How do you grip a surface that keeps changing its chemistry? This site, on a PIN domain-containing protein from Rhodobacterales, scatters greasy leucines and prolines among amides, a histidine and charges of both signs. An antibody must cover the oily patches while finding partners for the polar groups it takes out of water.

The target sequence: MKAVLDACVLYPTVLREILQGAAAAGLYDPVFSERILREWVLATAKLGADAPATAVGEAATLRAAFPRALTRERPEIEARLLLPDPNDVHVLATAIASGADAIVTFNAQDFPGHVLAAEGIARKPEILFRPPDEGL

The starting antibody Fv: VH: DVHLQESGPGLVKPSQSLSLTCYVTGYSIIYIESLTWIRQFPGNKLEWMGYINLDGGTIYNPSLKNRISITRDTSKNQFFLKLNSVTAEDTASYYCAAQTTDGYYDNYYWGQGTTLTVSS VL: QIVLTQSPAIMSASPGEKVTLTCSASSTVNSPFLYWYQQKPGSSPKLWIYSASKLESGVPARFSGSGSGTSYSLTISSLEAEDGASYFCHQTKGKLSTFGGGTKLEIK

Co-folded model of the target and the binder:
């Protein structure tokens, strides 16, 4: 299974490490774009002035661990897509461009199932990648 | 089957806080991707109040933003609504509604509603 | 916030009649995120139509939805007694949702 990681599932350290561990174990193939990584890094600013610099290093580690996960931004795909928030369209465009099977996100209302299904893409909560009893 | 039931005090005095619980049975709330609170006034008008996402993030109706709080407790399998500084205009039936997925399909479950009256 | 206006608030019709309910938006809404709900007395609302025109599972084929931009409608091609209910349109744009004021459809 190939799945795009939305910035919101990369933001929490424990959840990101669970998703990295599952990918390293071969349970799925992760996908992200530079814009997804940048949104994650910028979101950490609310944690403190030094958090974005730490997140830059963590994003670099993620890129290095999964070099084939990085997908080029596709503005031409974005232009034809519609979601409740236009700022989320780039995530769906990344899923289409990479041939992903799913998007992993907390934001169910931002990625309505009937819109994703028209593109052959599922929405997955991150909980489906957690190991039983321990990764929570 | 996801079952939702709202519960609250039934009556609240003006200027106090309204607190409601959404009890969830038949399903763990760790798999509920979004929980929305909706209210219905006398005269049948519906108002969307806000929602809480799986990560605990919230989006609120701007008309309620300074008064509303939506929270959850996964150990109790419950969601909560708090509305501060209530007036008679907050008298309504209150619903919780859950969104889940089975992969490609969104499933929507509504509670039965509970009536709350604001009166001195 | 986008205001959805449904008029009239109450409508009466007989079985077999064609009924059209309207929903008017104060500004453009996106058709994929325009919904209709049916609510019977004593029950919570039920999703009836999504994407402006697509029927939810189990909804009778006599129902249809149409519209774009600021003007939407729900049509019942031949009214049945069990169709007596309140109908609400609902939209989402920019993560914010609004409901229309509803139309109560009464069966004569």
């Amino acid at each position: 299974m190939k799945a795009v990681l939305d910035a919101c599932v990369l933001y929490p350290t424990v959840l990101r490490e669970i998703l990295q561990g599952a990918a390293a174990a071969g349970l799925y193939d992760p996908v992200f774009s530079e814009r997804i990584l940048r949104e994650w890094v910028l979101a950490t600013a609310k944690l403190g002035a030094d958090a974005p610099a730490t997140a830059v290093g963590e994003a670099a580690t993620l890129r290095a661990a999964f070099p084939r996960a990085l997908t080029r931004e596709r503005p031409e795909i974005e232009a034809r897509l519609l979601l409740p928030d236009p700022n989320d369209v780039h995530v769906l465009a990344t899923a289409i461009a990479s041939g992903a099977d799913a998007i992993v996100t907390f934001n169910a209302q931002d990625f309505p199932g009937h819109v994703l299904a028209a593109e052959g893409i599922a929405r997955k909560p991150e909980i489906l990648f957690r190991p039983p009893d321990e990764g929570l | 089957d996801v079952h939702l039931q709202e519960s609250g005090p039934g009556l609240v005095k003006p200027s106090q806080s309204l607190s409601l619980t959404c009890y969830v049975t038949g399903y763990s709330i760790i798999y509920i991707e979004s929980l929305t609170w909706i209210r219905q006034f006398p005269g049948n008008k519906l108002e969307w109040m806000g929602y809480i996402n799986l990560d605990g993030g919230t989006i609120y109706n701007p008309s309620l933003k300074n008064r509303i709080s939506i929270t959850r407790d996964t150990s109790k399998n419950q969601f909560f609504l708090k509305l501060n500084s209530v007036t008679a205009e907050d008298t309504a039936s209150y619903y919780c509604a859950a969104q889940t997925t089975d992969g490609y399909y969104d499933n929507y479950y509504w509670g039965q509603g509970t009536t709350l009256t604001v009166s001195s | 916030q986008i205001v959805l206006t449904q008029s009239p608030a109450i409508m009466s019709a007989s079985p077999g009649e064609k009924v059209t309910l309207t929903c008017s938006a104060s500004s453009t809404v996106n058709s994929p995120f325009l919904y209709w709900y049916q609510q019977k007395p004593g029950s919570s609302p039920k999703l009836w139509i999504y994407s402006a025109s697509k029927l939810e599972s189990g909804v009778p084929a006599r129902f249809s939805g149409s519209g774009s931009g600021t003007s939407y409608s729900l049509t019942i091609s031949s009214l049945e007694a069990e169709d007596g209910a309140s109908y609400f349109c609902h939209q989402t744009k920019g993560k914010l949702s609004t409901f229309g004021g509803g139309t109560k459809l009464e069966i004569k």

All structures and binding effects described here come from computational prediction, and none from a laboratory test. H: and L: mark the antibody's heavy and light chains, each numbered sequentially, and residues without a prefix belong to the target. Each design modifies the reference, meaning the best design so far.

## H:N53→I and L:Y50→Q

Is the design with H:N53→I and L:Y50→Q predicted to bind worse? Yes, far worse. In the reference, H:N53 hydrogen-bonds to N107, and the framework residue L:Y50 rests against H114. Isoleucine's side chain cannot make that bond, and glutamine has no ring. Either loss could explain why the antibody no longer docks convincingly.

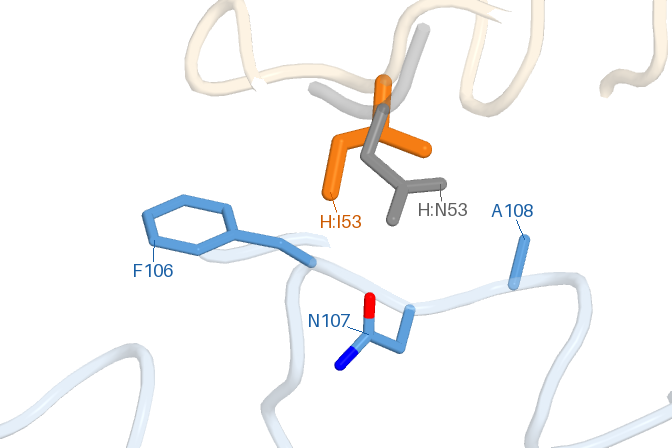
H:N53→I beside F106, N107 and A108, with the old side chain gray, the new one orange and target residues blue. These views use one predicted model apiece and draw its polar contacts as dashes; the text counts only contacts that most of the models share.

## H:S34→D and L:P32→L

Are H:S34→D and L:P32→L a gain or a loss for predicted binding? Seemingly a large loss. H:S34 hydrogen-bonds to Q109, while L:P32 touches L82 and bonds to H114 through its backbone. No reliable complex emerges, so a buried charge and a loosened loop are only possible explanations.

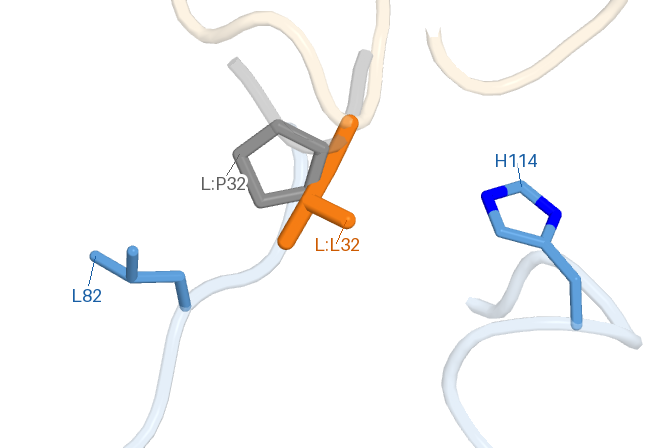
L:P32→L with target residues L82 and H114.

## H:E33→K and L:Y50→F

Do H:E33→K and L:Y50→F do anything to modelled binding? Yes, they weaken it sharply, leaving the antibody's placement uncertain. H:E33 forms a salt bridge with R123, which a lysine would plausibly repel. Phenylalanine keeps a ring for H114, though its missing hydroxyl may also matter.

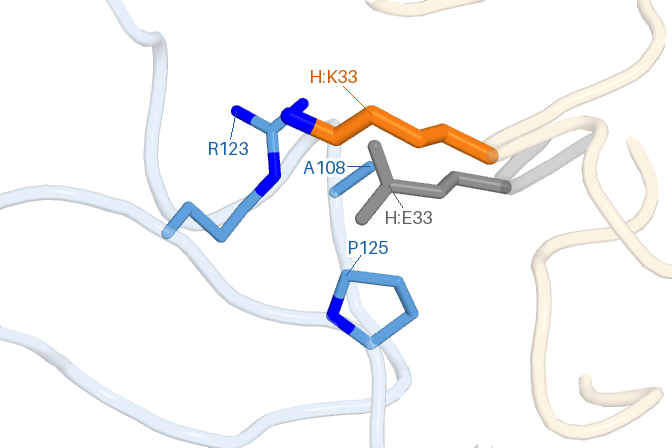
H:E33→K overlaid on the reference pose, near A108, R123 and P125.

## L:F33→L

Can L:F33→L be regarded as beneficial? Yes, it improves predicted binding and becomes the reference. The phenylalanine in CDR-L1 spans L82, L83, P84, P112 and V115, whereas leucine keeps L83, P84 and P112. Elsewhere, H:Y105 now meets H114, L:T92 meets P84, and L:K95 gains a backbone hydrogen bond with P84. A smaller hydrophobic side chain may let the surrounding loops settle closer.

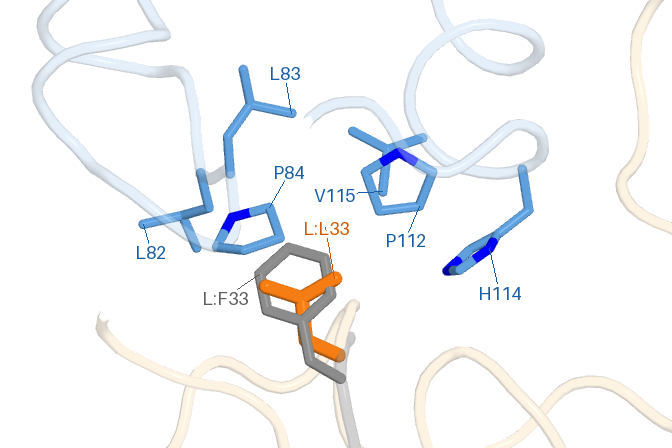
L:F33→L among L82, L83, P84, P112, H114 and V115.

## H:D55→E and L:Y50→L

Does the design with H:D55→E and L:Y50→L outperform the reference? No, it is predicted to underperform badly, with no dependable binding position. H:D55 lies against F106, and L:Y50 against H114. The longer acid may crowd F106, or leucine may be a poor substitute for a flat ring.

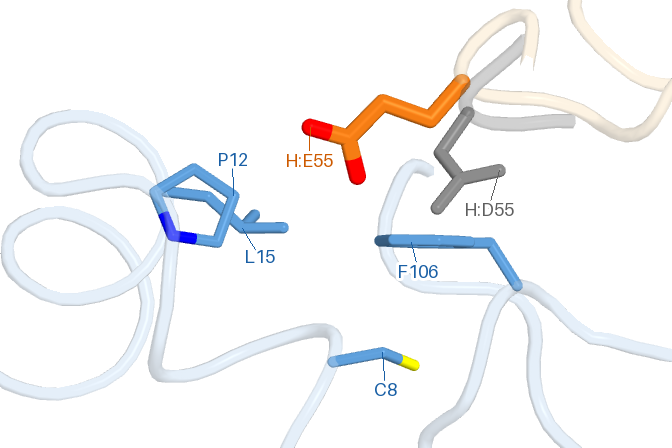
H:D55→E with C8, P12, L15 and F106.

## H:N53→V and L:Y35→H

Do H:N53→V and L:Y35→H enhance computed affinity? No, it is greatly diminished. H:N53 touches F106 and bonds to N107, while L:Y35 helps enclose H114. Valine removes the amide and histidine shrinks the ring, but the resulting complex is too uncertain to show which matters.

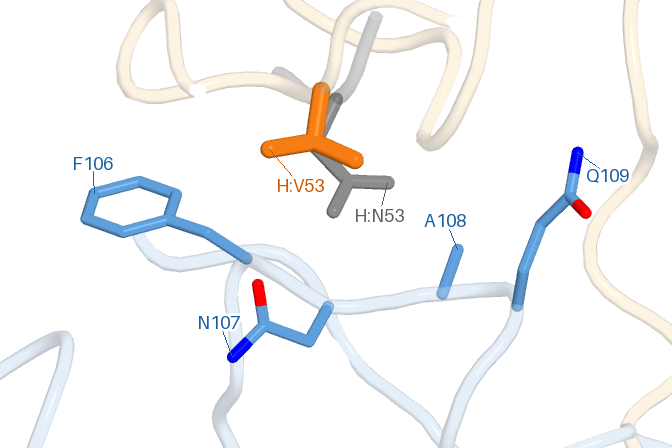
H:N53→V overlaid on the reference pose, beside F106, N107, A108 and Q109.

## H:L54→R and L:T92→I

Is the design with H:L54→R and L:T92→I expected to bind worse? No, better, and both changes carry forward. In CDR-H2, leucine's contact with F106 gives way to arginine's salt bridge with E126. In CDR-L3, isoleucine keeps the contact with P84 and offers that ring a greasier neighbour. Either change could supply the gain.

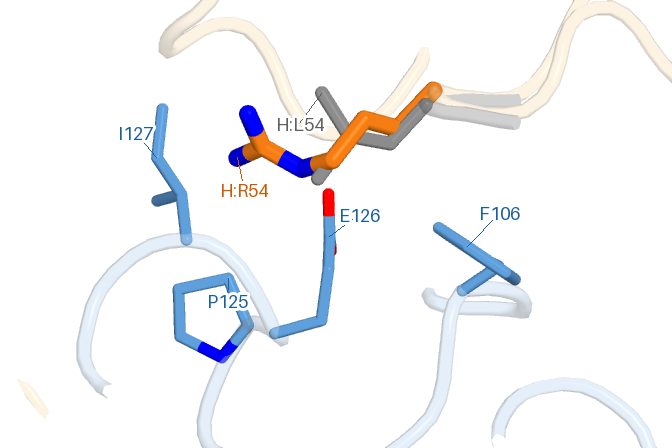
H:L54→R with F106, P125, E126 and I127.

## L:N30→R

Is L:N30→R a gain or a loss? Seemingly a large loss in predicted binding, with no trustworthy docking. L:N30 sits against L82 in CDR-L1. This change comes alone, so the effect is its own, perhaps because a long, charged side chain fits poorly beside that leucine.

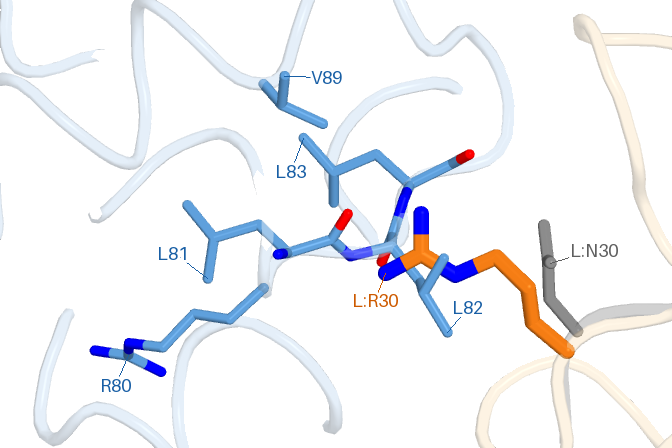
L:N30→R overlaid on the reference pose, near R80, L81, L82, L83 and V89.

## H:R54→Y and H:D55→E

Do H:R54→Y and H:D55→E affect predicted binding at all? Yes, they weaken it greatly, and no clear complex forms. Tyrosine cannot replace arginine's salt bridge with E126, and glutamate lengthens the side chain facing F106. H:D55→E has now appeared in two heavy losses, though in neither by itself.

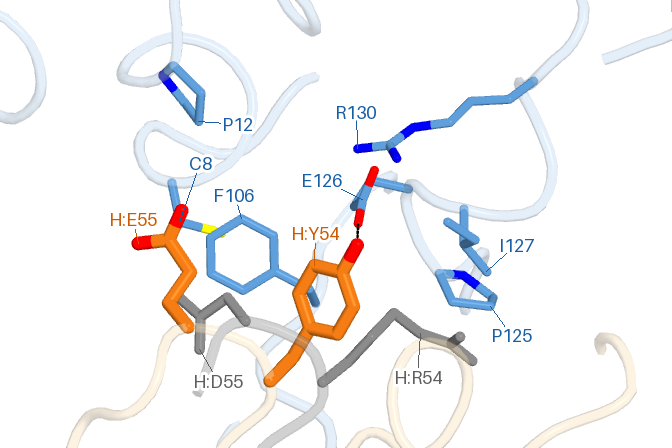
H:R54→Y and H:D55→E with C8, P12, F106, P125, E126, I127 and R130.

## H:L35→I and H:T101→S

Can H:L35→I and H:T101→S be regarded as beneficial? Yes, predicted binding improves, and both join the reference. The contacts do not explain why. H:35 has no consistent target contact before or after, and H:101 only grazes R123. H:E33 even loses its salt bridge with R123, suggesting that this pairing is dispensable.

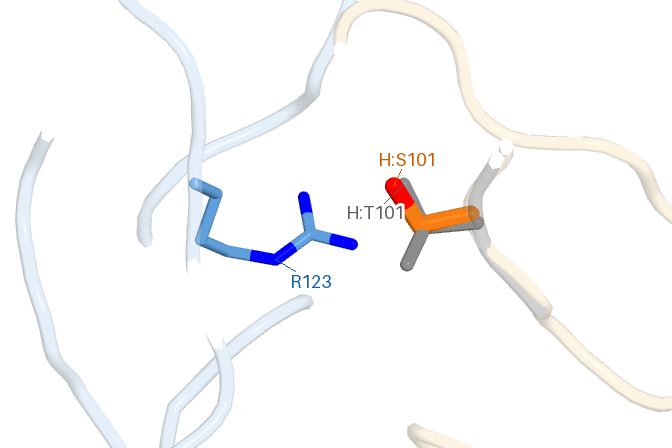
H:T101→S next to R123.

## H:G103→A and L:Y50→R

Does the design with H:G103→A and L:Y50→R outperform the reference? No, it is predicted to underperform. Alanine brushes A122 and R123 as glycine does, and arginine still reaches H114, so the contacts offer little explanation. Reduced flexibility in CDR-H3 or a positive charge beside the histidine could be responsible.

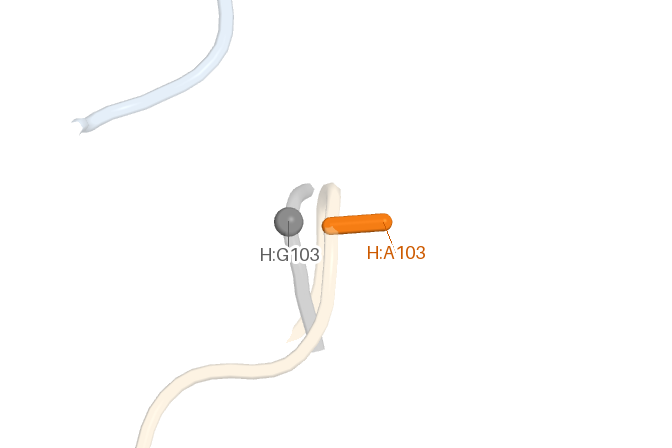
H:G103→A, with no target residue close enough to draw.

## H:R54→S and L:Y35→N

Do H:R54→S and L:Y35→N enhance modelled affinity? No, it falls steeply. In the current reference, H:R54 lies along P125 and I127 while pairing with E126, but serine merely skims F106. Asparagine likewise gives up L:Y35's contact with H114. Both replacements seem too short. The H:E33 bridge to R123 returns and L:K95 presses against D110, without making up the difference.

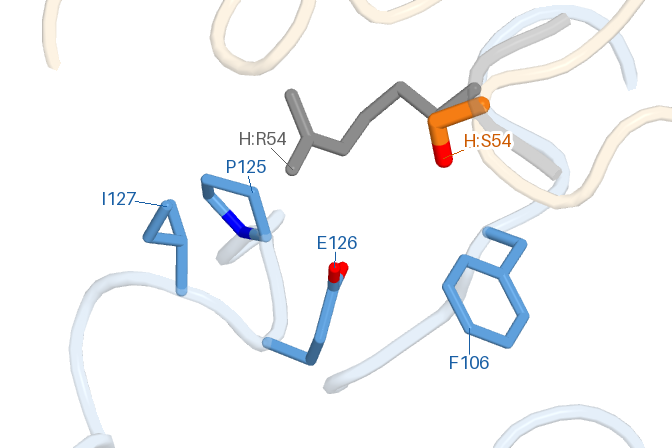
H:R54→S with F106, P125, E126 and I127.

## H:G103→L and L:G94→S

Is the design with H:G103→L and L:G94→S predicted to bind worse? Yes, much worse. The antibody shifts on the target: H:103 leaves A122 and R123, and H:Y105 loses H114 and A117. L:G94's backbone hydrogen bond with P84 gives way to a glancing touch on L82. One or both sites may need glycine's small size or backbone freedom.

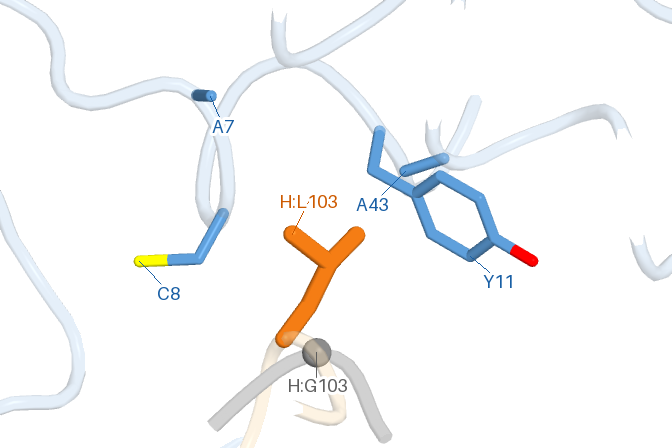
H:G103→L with the reference overlaid on this design's pose, near A7, C8, Y11 and A43.

## L:L96→I

Is L:L96→I a gain or a loss for predicted binding? Seemingly a wash, so the reference keeps leucine. Neither isomer makes lasting contact with the target from this CDR-L3 position, which may explain the tolerance. H:Y104 picks up a contact with G120, to no evident benefit.

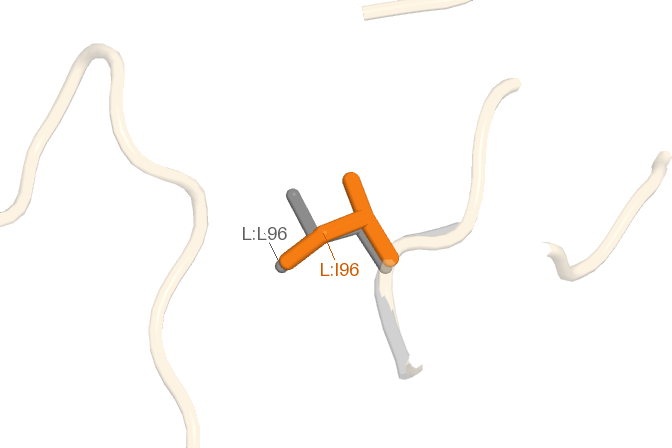
L:L96→I, with no target residue near enough to show.

## H:Y104→M and L:P32→K

Do H:Y104→M and L:P32→K do anything to computed binding? Yes, they weaken it severely, leaving the docking unresolved. H:Y104 covers A117, I121 and A122, and L:P32 engages L82 and H114. Flexible chains replace both rings, which may cost a broad packing surface, a well-shaped loop, or both.

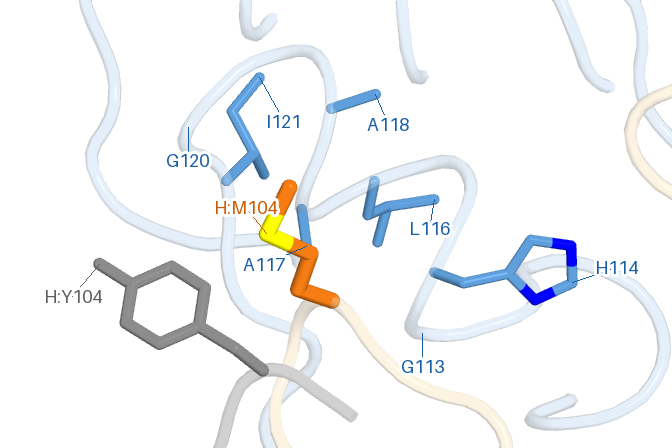
H:Y104→M overlaid on the reference pose, near G113, H114, L116, A117, A118, G120 and I121.

## H:Q99→W and L:K93→W

Can H:Q99→W and L:K93→W be considered beneficial? No, they are predicted to be highly detrimental. Tryptophan extends H:99's reach from A108 to include Q109 and P112, while L:93 still only grazes P84. Meanwhile H:I30 loses I127. The added bulk may buy local contact at the expense of overall fit.

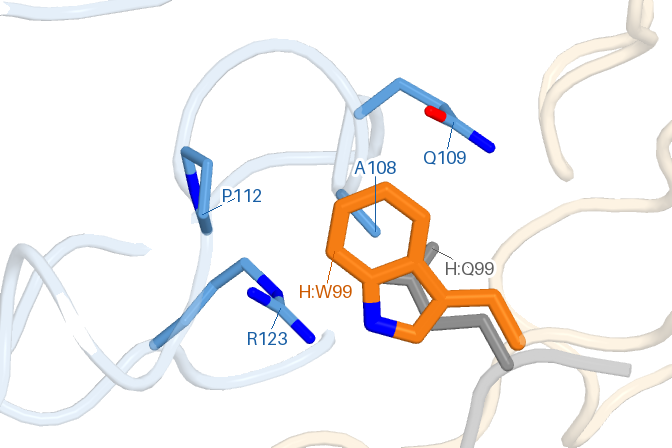
H:Q99→W with A108, Q109, P112 and R123.

## L:N30→D and L:L33→P

Does the design with L:N30→D and L:L33→P outperform the reference? No, its predicted binding falls far short, with no credible placement on the target. L:N30 touches L82, and L:L33 covers L83 and P84. Aspartate brings charge to this oily stretch, and proline may distort CDR-L1.

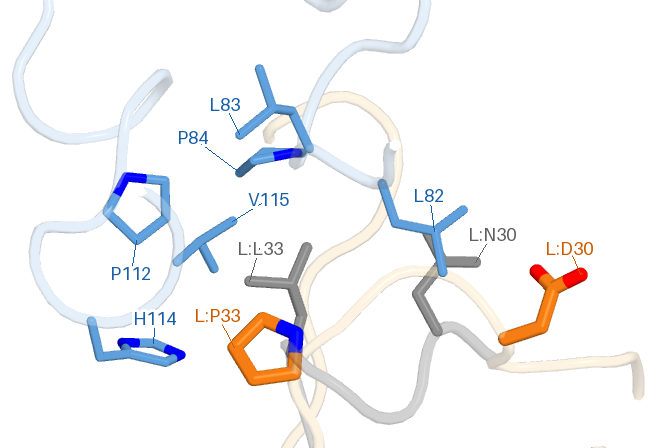
L:L33→P and L:N30→D overlaid on the reference pose, with L82, L83, P84, P112, H114 and V115.

## What this target wants

The best design carries H:L35→I, H:L54→R, H:T101→S, L:F33→L and L:T92→I. It is predicted to bind far better than the start, and its interface is modelled with confidence.

Its sequence: VH: DVHLQESGPGLVKPSQSLSLTCYVTGYSIIYIESITWIRQFPGNKLEWMGYINRDGGTIYNPSLKNRISITRDTSKNQFFLKLNSVTAEDTASYYCAAQTSDGYYDNYYWGQGTTLTVSS VL: QIVLTQSPAIMSASPGEKVTLTCSASSTVNSPLLYWYQQKPGSSPKLWIYSASKLESGVPARFSGSGSGTSYSLTISSLEAEDGASYFCHQIKGKLSTFGGGTKLEIK

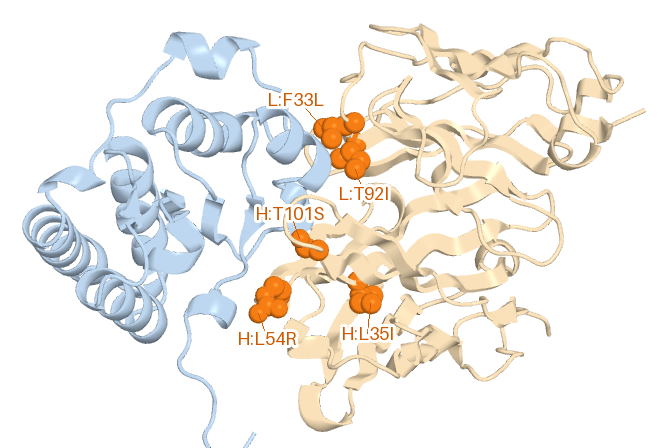
The final complex, with the target pale blue, the antibody pale orange and side chains that differ from the start as orange spheres.

Along the L82–P84 loop, the predictions favor compact, uncharged partners: L:N30, L:P32, L:L33 and L:I92. The clearest evidence comes from single changes, with leucine preferred over phenylalanine at L:33 and asparagine over arginine at L:30. L:G94 and L:K95 hold P84 through backbone hydrogen bonds, and the lysine's charge pairs with D85 and D110.

Around H114 and A117, the favored design uses aromatic rings, from L:Y35, L:Y50, H:Y104 and H:Y105. The target's amides get small polar partners, with H:N53 at N107 and H:S34 and H:T36 at Q109. Opposite charges meet where H:R54 faces E126 and H:D106 faces R123, while the short H:D55 rests on F106.

The predictions discourage new charges beside L82, removing hydrogen-bond partners, replacing the tyrosines, and adding bulk at the CDR3 glycines or H:99. Most of these warnings come from paired changes, so they are less certain for any one position. Overall, the models favor side chains that match the local size and polarity over ones that simply touch more of the target.